# Side-chain swaps in a minibinder against an Actinoplanes membrane protein

The target was a putative membrane protein from Actinoplanes, possibly a single domain of it.

Target sequence: MLLRRMMLTLGVAGSLLLAPVTAQAAAFETRDVAFLHAAHQANVAEISAGRLAWNKTTNPAVKRVAAALMVDHIKMDFEVYQTARPLYVRLPEGTNEEQRALHRRYELAPRDTFDEYFVSTQLAGHRQTLRMLEEQVEEGAEPSVRAVAEKAIPVIERHGALLREAAQSLGIAGYVGKGGRPTA

Starting minibinder sequence: MFKFTEEEIDELVEIFDKAKSEGGYEELEDVIDNIDDPEVVYIIGKAYKLYYNTKDKEKTRKYLRKF

In silico complex, binder last:
Amino acid sequence: MLLRRMMLTLGVAGSLLLAPVTAQAAAFETRDVAFLHAAHQANVAEISAGRLAWNKTTNPAVKRVAAALMVDHIKMDFEVYQTARPLYVRLPEGTNEEQRALHRRYELAPRDTFDEYFVSTQLAGHRQTLRMLEEQVEEGAEPSVRAVAEKAIPVIERHGALLREAAQSLGIAGYVGKGGRPTA
Amino acid sequence: MFKFTEEEIDELVEIFDKAKSEGGYEELEDVIDNIDDPEVVYIIGKAYKLYYNTKDKEKTRKYLRKF
């Protein structure tokens, strides 16, 4: 009688414990892995784009952005590797299709249009990256993966500032204000 | 062009090994932060990735000797 009552209580407690653990494990495998993959691919793409721009541009403001993209995304990718390894997350070897297409457009861009095209597309890409980071900070399950996103946010914000300065230098529409700041 | 000395290569490989095995990359970041040429930083980043994936110090030294 007493043993059967304890078994029934244990079964109910076991079900509650399994549900929370199972939900966290599933969230980790789905969201956290996807974030580490996307973060790594973004870093690889931005290192490559920064290097291309460093060698292609003659504009000092674009060179500053290019150097910052290379150095900072290399450093951020160290963090991704260090976080992925103890979690047994394999990182993708290549970039995604959209990233490869953009890189090819950078390669093909004429030198007289490259700087404006690079800065405009990098501004849009960094806004998208910032949203991805904020979503991971809010919704990520694994604390070490959330920390990657948290540390990346101020870096991505600094890149946005450099890109806006380059946009002003280039006279890009929406970045030459009448006593106001550009909103891009 | 740019070339690493054998002493610089040995130092870099030991820094890579510490970063990988001890879980910290502050020394590696400090090295990178003191380099003005982003092409050199790019080479170091590629060499670290090679070491991280292979755990092979000699293969990593051979890679760095190309530069």

All structures and binding effects here are model predictions, and experiments might show something different.

1. The first mutant carried Y42R in helix 3 of the binder, and its predicted binding was greatly reduced. In the starting design, Tyr42 lay against target Ile47, Arg51 and Met70. The mutant could not be placed reliably on the target, so its contacts were unknown. Arginine probably suited the site poorly because it removed an aromatic ring from a largely nonpolar patch and brought a positive charge toward target Arg51. The starting design remained the running best.

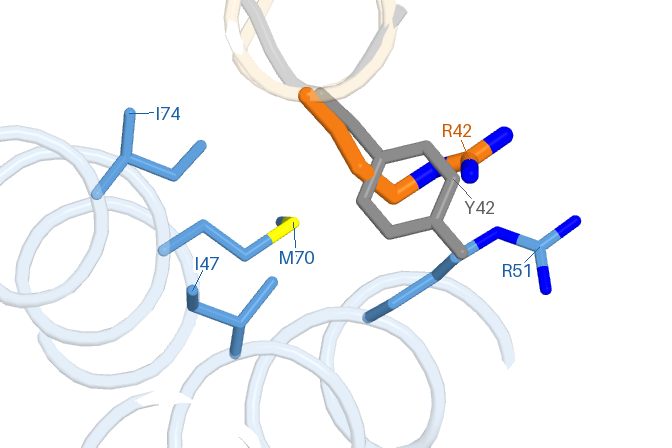
The Y42R swap, with the old side chain in gray, the new one in orange, and target Ile47, Arg51, Met70 and Ile74 in blue. Only one of the repeated predictions is pictured each time, with dashes for its possible hydrogen bonds; the description keeps to bonds found in a majority of the models.

2. P38R, also in binder helix 3, left predicted binding essentially unchanged. Arginine rested on target Trp54, Ala67 and Met70 just as proline had, suggesting that its hydrocarbon stem could stand in for the ring. Among the shifts elsewhere, binder Ile32 gained contact with target Ile74, while binder Val41 lost contact with target Val71. The swap was not kept.

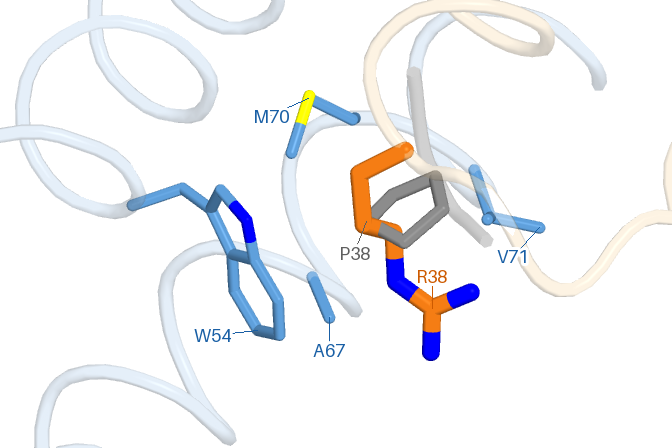
The P38R swap beside target Trp54, Ala67, Met70 and Val71.

3. This mutant combined Y25H and I32K in helix 2 with K49W and Y52Q in helix 3. The predicted effect was strongly negative. Before the swaps, binder Tyr25 had touched target Phe78 and Gln82, binder Ile32 had touched target Lys75 and Phe78, and binder Lys49 and Tyr52 had both met target Tyr81. No dependable bound structure emerged afterward. Less nonpolar cover for target Phe78, or a new lysine near target Lys75, could have contributed, but no single swap could be blamed. All four were discarded.

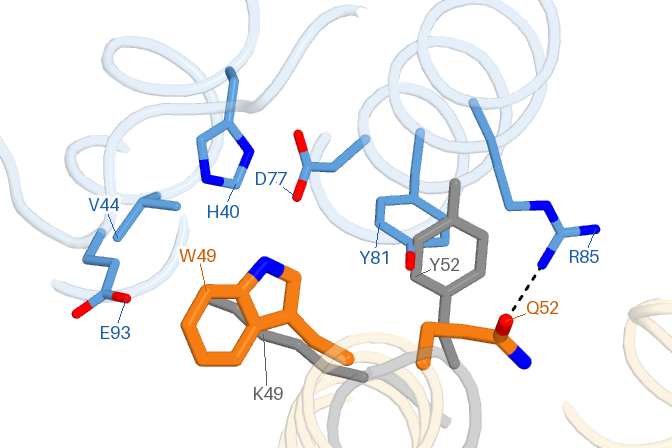
The K49W and Y52Q swaps with target His40, Val44, Asp77, Tyr81, Arg85 and Glu93.

4. With N53R in helix 3, predicted binding was improved. Binder Asn53 had made no lasting contact with the target, whereas the longer arginine just reached Glu93 in a target loop. Attraction between the opposite charges was plausible, but so slight a contact did not fully explain the gain. This mutant became the running best.

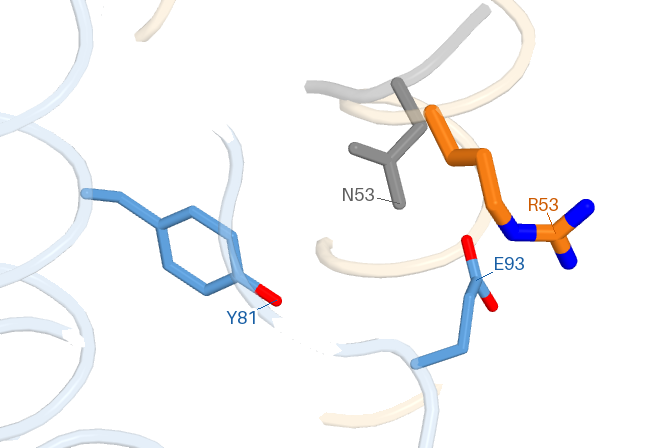
The N53R swap near target Tyr81 and Glu93.

5. L28G and D33V in helix 2, made together with K49F and Y52H in helix 3, were expected to reduce affinity sharply. In the running best, binder Leu28 sat against target Phe78, and binder Asp33 formed a salt bridge with target Lys75. Binder Tyr52 leaned on target Tyr81, while binder Lys49 only brushed the surface. The mutant's position on the target was too uncertain to assign contacts. Glycine removed a nonpolar side chain and may have loosened the helix, and valine could not form a salt bridge, but these effects were not separated. The running best was retained.

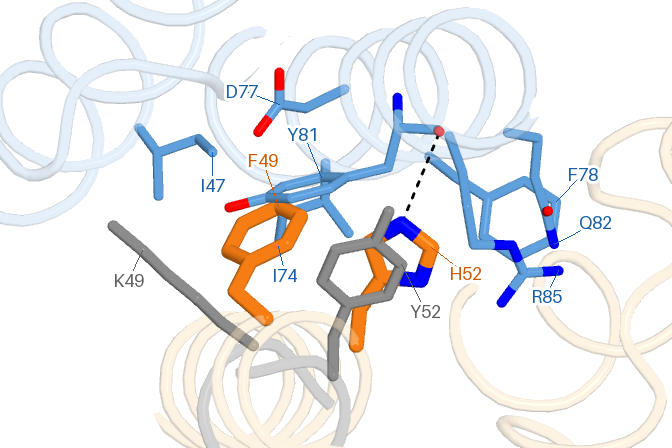
The K49F and Y52H swaps with target residues including Asp77, Phe78, Tyr81 and Arg85.

6. The charge reversal E39K in helix 3 had a roughly neutral predicted effect. Binder Glu39 had formed a salt bridge with target Arg51 and a hydrogen bond with target Asn55. Lysine gave up both, but stayed alongside Arg51 and also reached target Trp54. Elsewhere, binder Tyr48 and Lys49 gained contacts and binder Glu29 lost its contact with target Lys75. The gains may have offset the losses, and the swap was not carried forward.

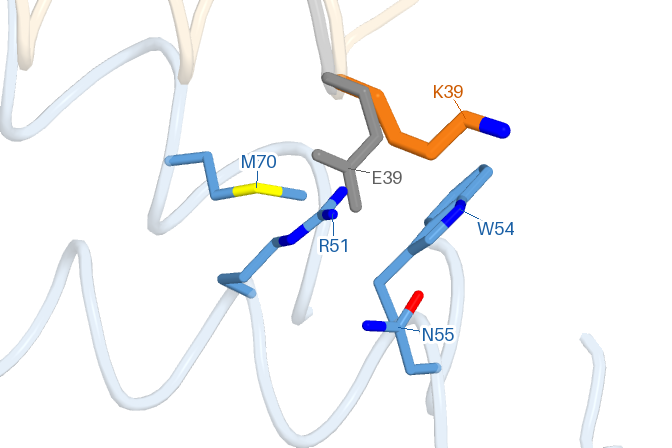
The E39K swap beside target Arg51, Trp54, Asn55 and Met70.

7. After R53H in helix 3, predicted binding was about the same. Binder Arg53 had grazed target Glu93, and histidine instead formed a hydrogen bond with target Tyr81. One polar contact apparently substituted for another, which suggested that a full positive charge was not required here. The running best kept Arg53.

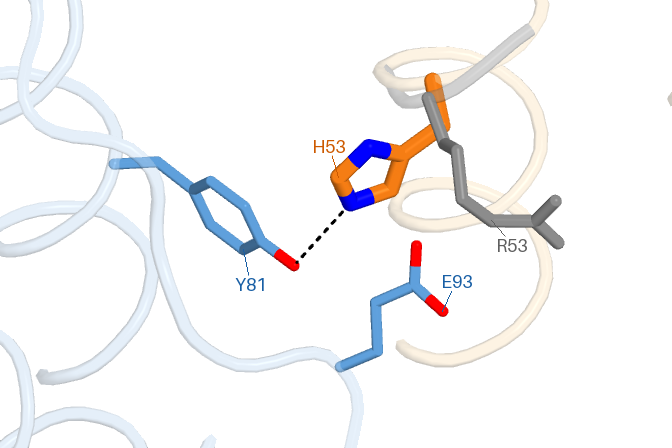
The R53H swap near target Tyr81 and Glu93.

8. The next mutant carried E39I in helix 3, and the predicted effect was positive. Isoleucine lost the glutamate's salt bridge to target Arg51 and hydrogen bond to target Asn55, but nestled against target Arg51, Trp54 and Met70. A compact, uncharged side chain seemed to suit this partly nonpolar patch better than glutamate or lysine. Farther away, binder Tyr25 and Tyr48 gained contact with target Tyr81, binder Lys49 hydrogen-bonded to the backbone of target Glu93, and binder Glu29 lost contact with target Lys75. The mutant, carrying N53R and E39I, became the running best.

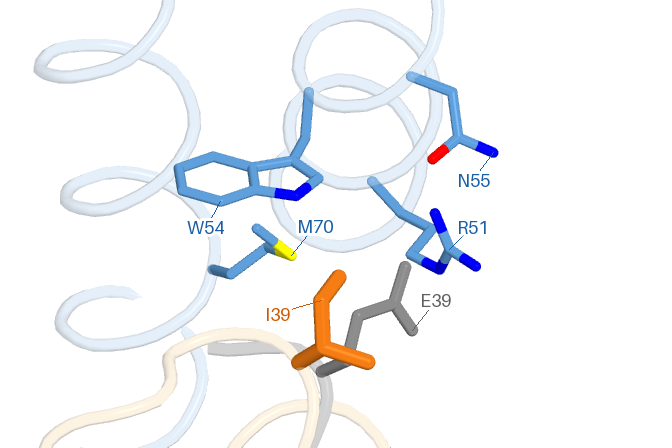
The E39I swap beside target Arg51, Trp54, Asn55 and Met70.

9. G24D in a binder loop, E29F in helix 2, and G45Y and Y48F in helix 3 were together expected to enhance affinity. Binder Glu29 had touched target Phe78 while lying close to the like charge of target Glu79. Phenylalanine removed that pairing and spread across target Lys75, Phe78 and Glu79. Binder Gly45 had scarcely reached target Ile74, whereas tyrosine fitted against target Ile47, Ile74, Asp77 and Phe78 and hydrogen-bonded to Asp77. Binder Phe48 preserved the contacts with target Phe78 and Tyr81, and binder position 24 made no stable contact before or after. Broader aromatic packing and relief of repulsion were both plausible causes, but the gain could be assigned only to the set. All four swaps entered the running best.

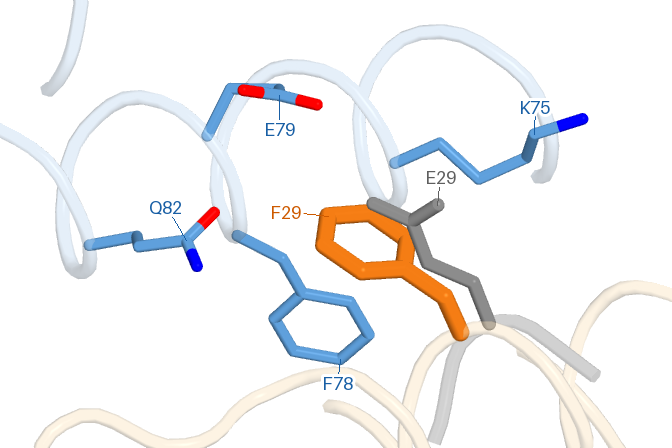
The E29F swap with target Lys75, Phe78, Glu79 and Gln82.

10. I39T in helix 3 made little difference to predicted binding. Binder Ile39 had touched target Arg51, Trp54 and Met70, and threonine retained only Trp54. The fuller packing of isoleucine therefore appeared dispensable in this design. What the two residues shared, a small branched shape without charge, may have mattered more. Ile39 was kept.

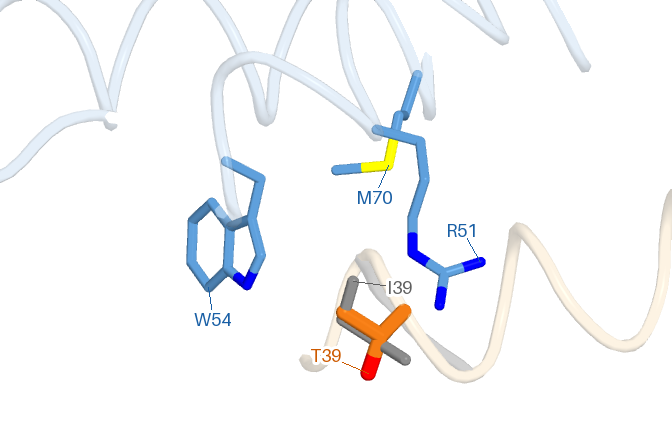
The I39T swap beside target Arg51, Trp54 and Met70.

11. A19T in helix 1, Y25M and F29H in helix 2, and Y42G in helix 3 were made together, and predicted binding fell steeply. Binder Thr19 lost a faint contact with target Arg85. Binder Met25 kept the tyrosine's partners and added a backbone hydrogen bond to target Gln82, while binder His29 stayed on target Lys75 and Phe78 and hydrogen-bonded to target Glu79. Binder Gly42 gave up the packing against target Ile47, Arg51 and Met70, leaving only a marginal contact with Ile74. Loss of the Tyr42 ring was the likeliest cause, given the result for Y42R, although this mutant did not isolate it. None of the swaps was kept.

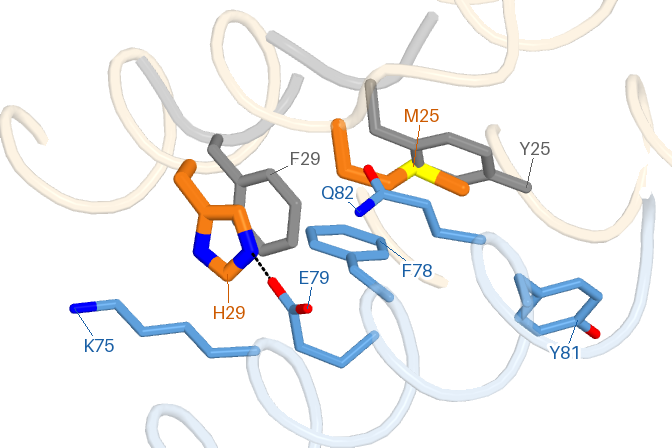
The Y25M and F29H swaps with target Lys75, Phe78, Glu79, Tyr81 and Gln82.

12. The reversion Y45G in helix 3 left predicted binding about level with the running best. Glycine lost the tyrosine's packing and its hydrogen bond to target Asp77, and only skimmed target Ile74. Binder Pro38 also lost contact with target Met70. The contacts did not explain why so much could be removed at so little cost, but Tyr45 was evidently not needed to sustain the gain of mutant 9. The running best stayed as it was.

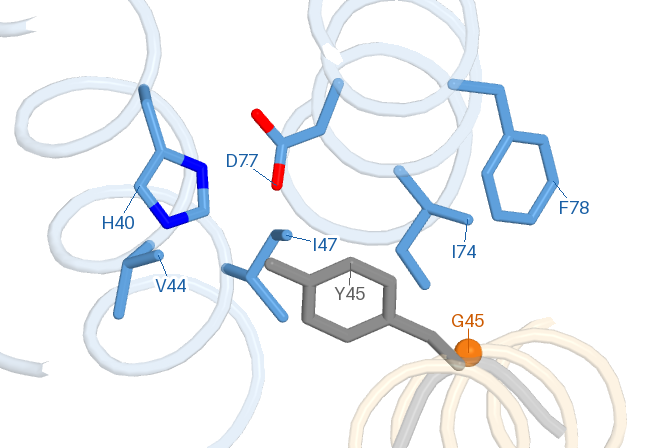
The Y45G swap among target His40, Val44, Ile47, Ile74, Asp77 and Phe78.

13. For R53N, which restored the starting residue at this helix 3 position, the predicted effect was negligible. Binder Arg53 by now lay against target Glu93, and asparagine touched it only lightly. The advantage seen in mutant 4 thus seemed to depend on the rest of the binder, perhaps fading as other parts of the interface changed. Arg53 was retained.

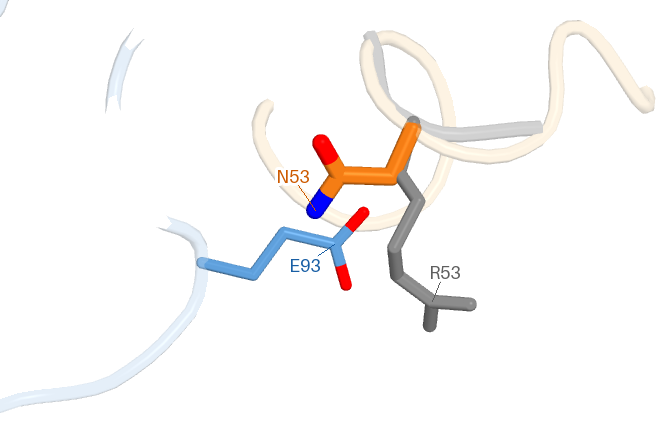
The R53N swap near target Glu93.

14. This mutant joined A19G and E22D in helix 1 with F29L in helix 2 and F48R in helix 3. Predicted binding was much reduced. Binder positions 19 and 22 lost their glancing contacts with target Arg85, and binder Leu29 kept target Lys75 and Phe78 but not Glu79. Binder Phe48 had rested on target Phe78 and Tyr81, whereas arginine found no steady partner. Binder Tyr45 also lost its hold on target Asp77, as did binder Val41 on target Ile74. Replacing the ring at position 48 with a charge was a likely cause, though glycine could also have weakened helix 1. The set was discarded.

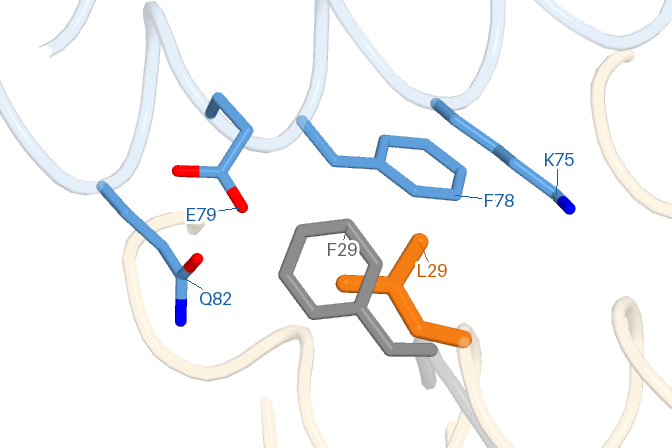
The F29L swap with target Lys75, Phe78, Glu79 and Gln82.

15. The reversion F29E in helix 2 was expected to leave affinity largely unchanged. The ring's contacts with target Lys75, Phe78 and Glu79 disappeared, and glutamate again sat near the negative charge of Glu79. These changes looked unfavorable and did not account for the outcome, which argued against charge relief as the sole source of the gain in mutant 9. Phe29 stayed in the running best.

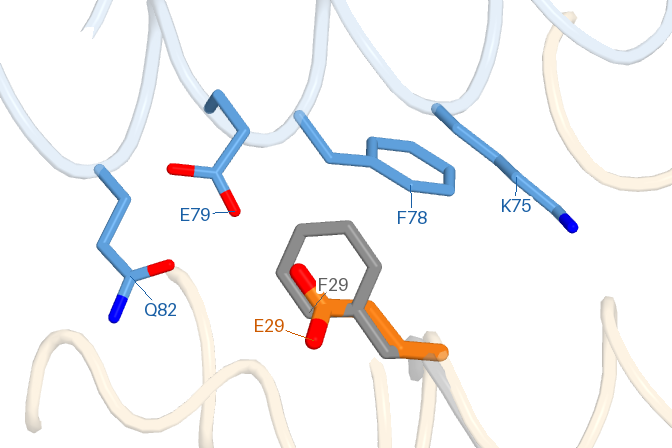
The F29E swap with target Lys75, Phe78, Glu79 and Gln82.

16. With F29M at the same binder position, predicted binding was again about unchanged. Methionine kept the contacts with target Phe78 and Glu79 and lost the one with Lys75. The position thus tolerated aromatic, acidic and flexible nonpolar side chains. The swap was not adopted.

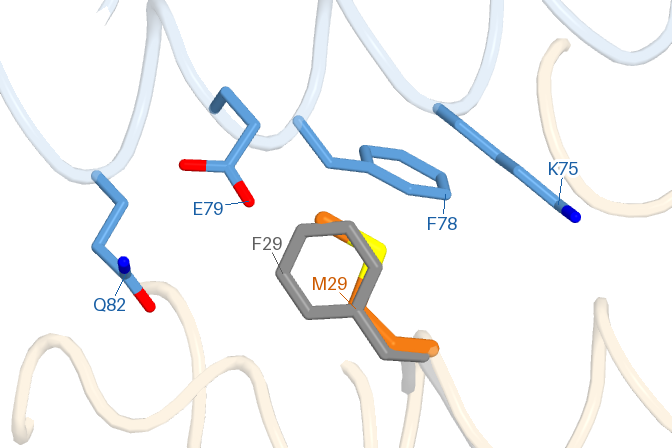
The F29M swap with target Lys75, Phe78, Glu79 and Gln82.

The best design overall was mutant 9, which differed from the start by G24D, E29F, E39I, G45Y, Y48F and N53R. Its predicted binding was greatly improved over the starting design, and its interface was modelled with confidence.

Final minibinder sequence: MFKFTEEEIDELVEIFDKAKSEGDYEELFDVIDNIDDPIVVYIIYKAFKLYYRTKDKEKTRKYLRKF

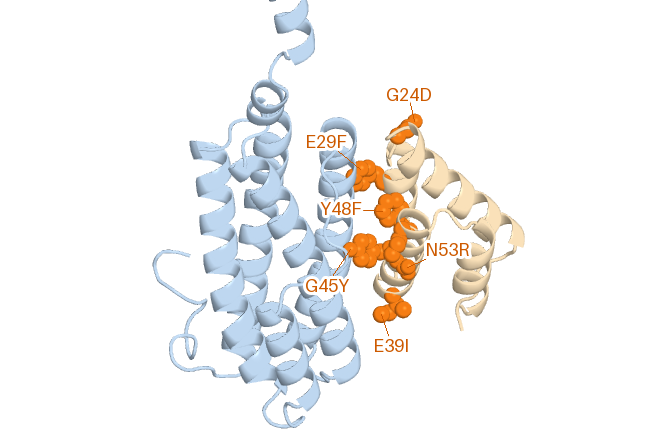
The whole final complex, with the target in pale blue, the binder in pale orange, and side chains that differ from the start as orange spheres.

Taken together, the predictions favored a binder whose helices 2 and 3 covered two largely nonpolar patches on the target. At the patch formed by target Ile47, Arg51, Trp54 and Met70, the clearest preference was for keeping the aromatic Tyr42 of the binder. Next to it, they favored an uncharged, branched residue such as isoleucine or threonine at position 39, and accepted proline or arginine at position 38. At the patch around target Phe78 and Tyr81, the favored designs had aromatic residues at binder positions 25, 48 and 52, aliphatic ones at 28 and 32, and binder Asp33 paired with target Lys75. Support for this second group came only from contacts and combined swaps.

Binder positions 29, 45 and 53 were more permissive, since each could be reverted singly in the final design with little predicted change, while G24D and Y48F were never tested alone. The predictions disfavored arginine at binder position 42, along with combinations that put glycine or a charged residue in place of the packing side chains at 28, 32, 42 or 48.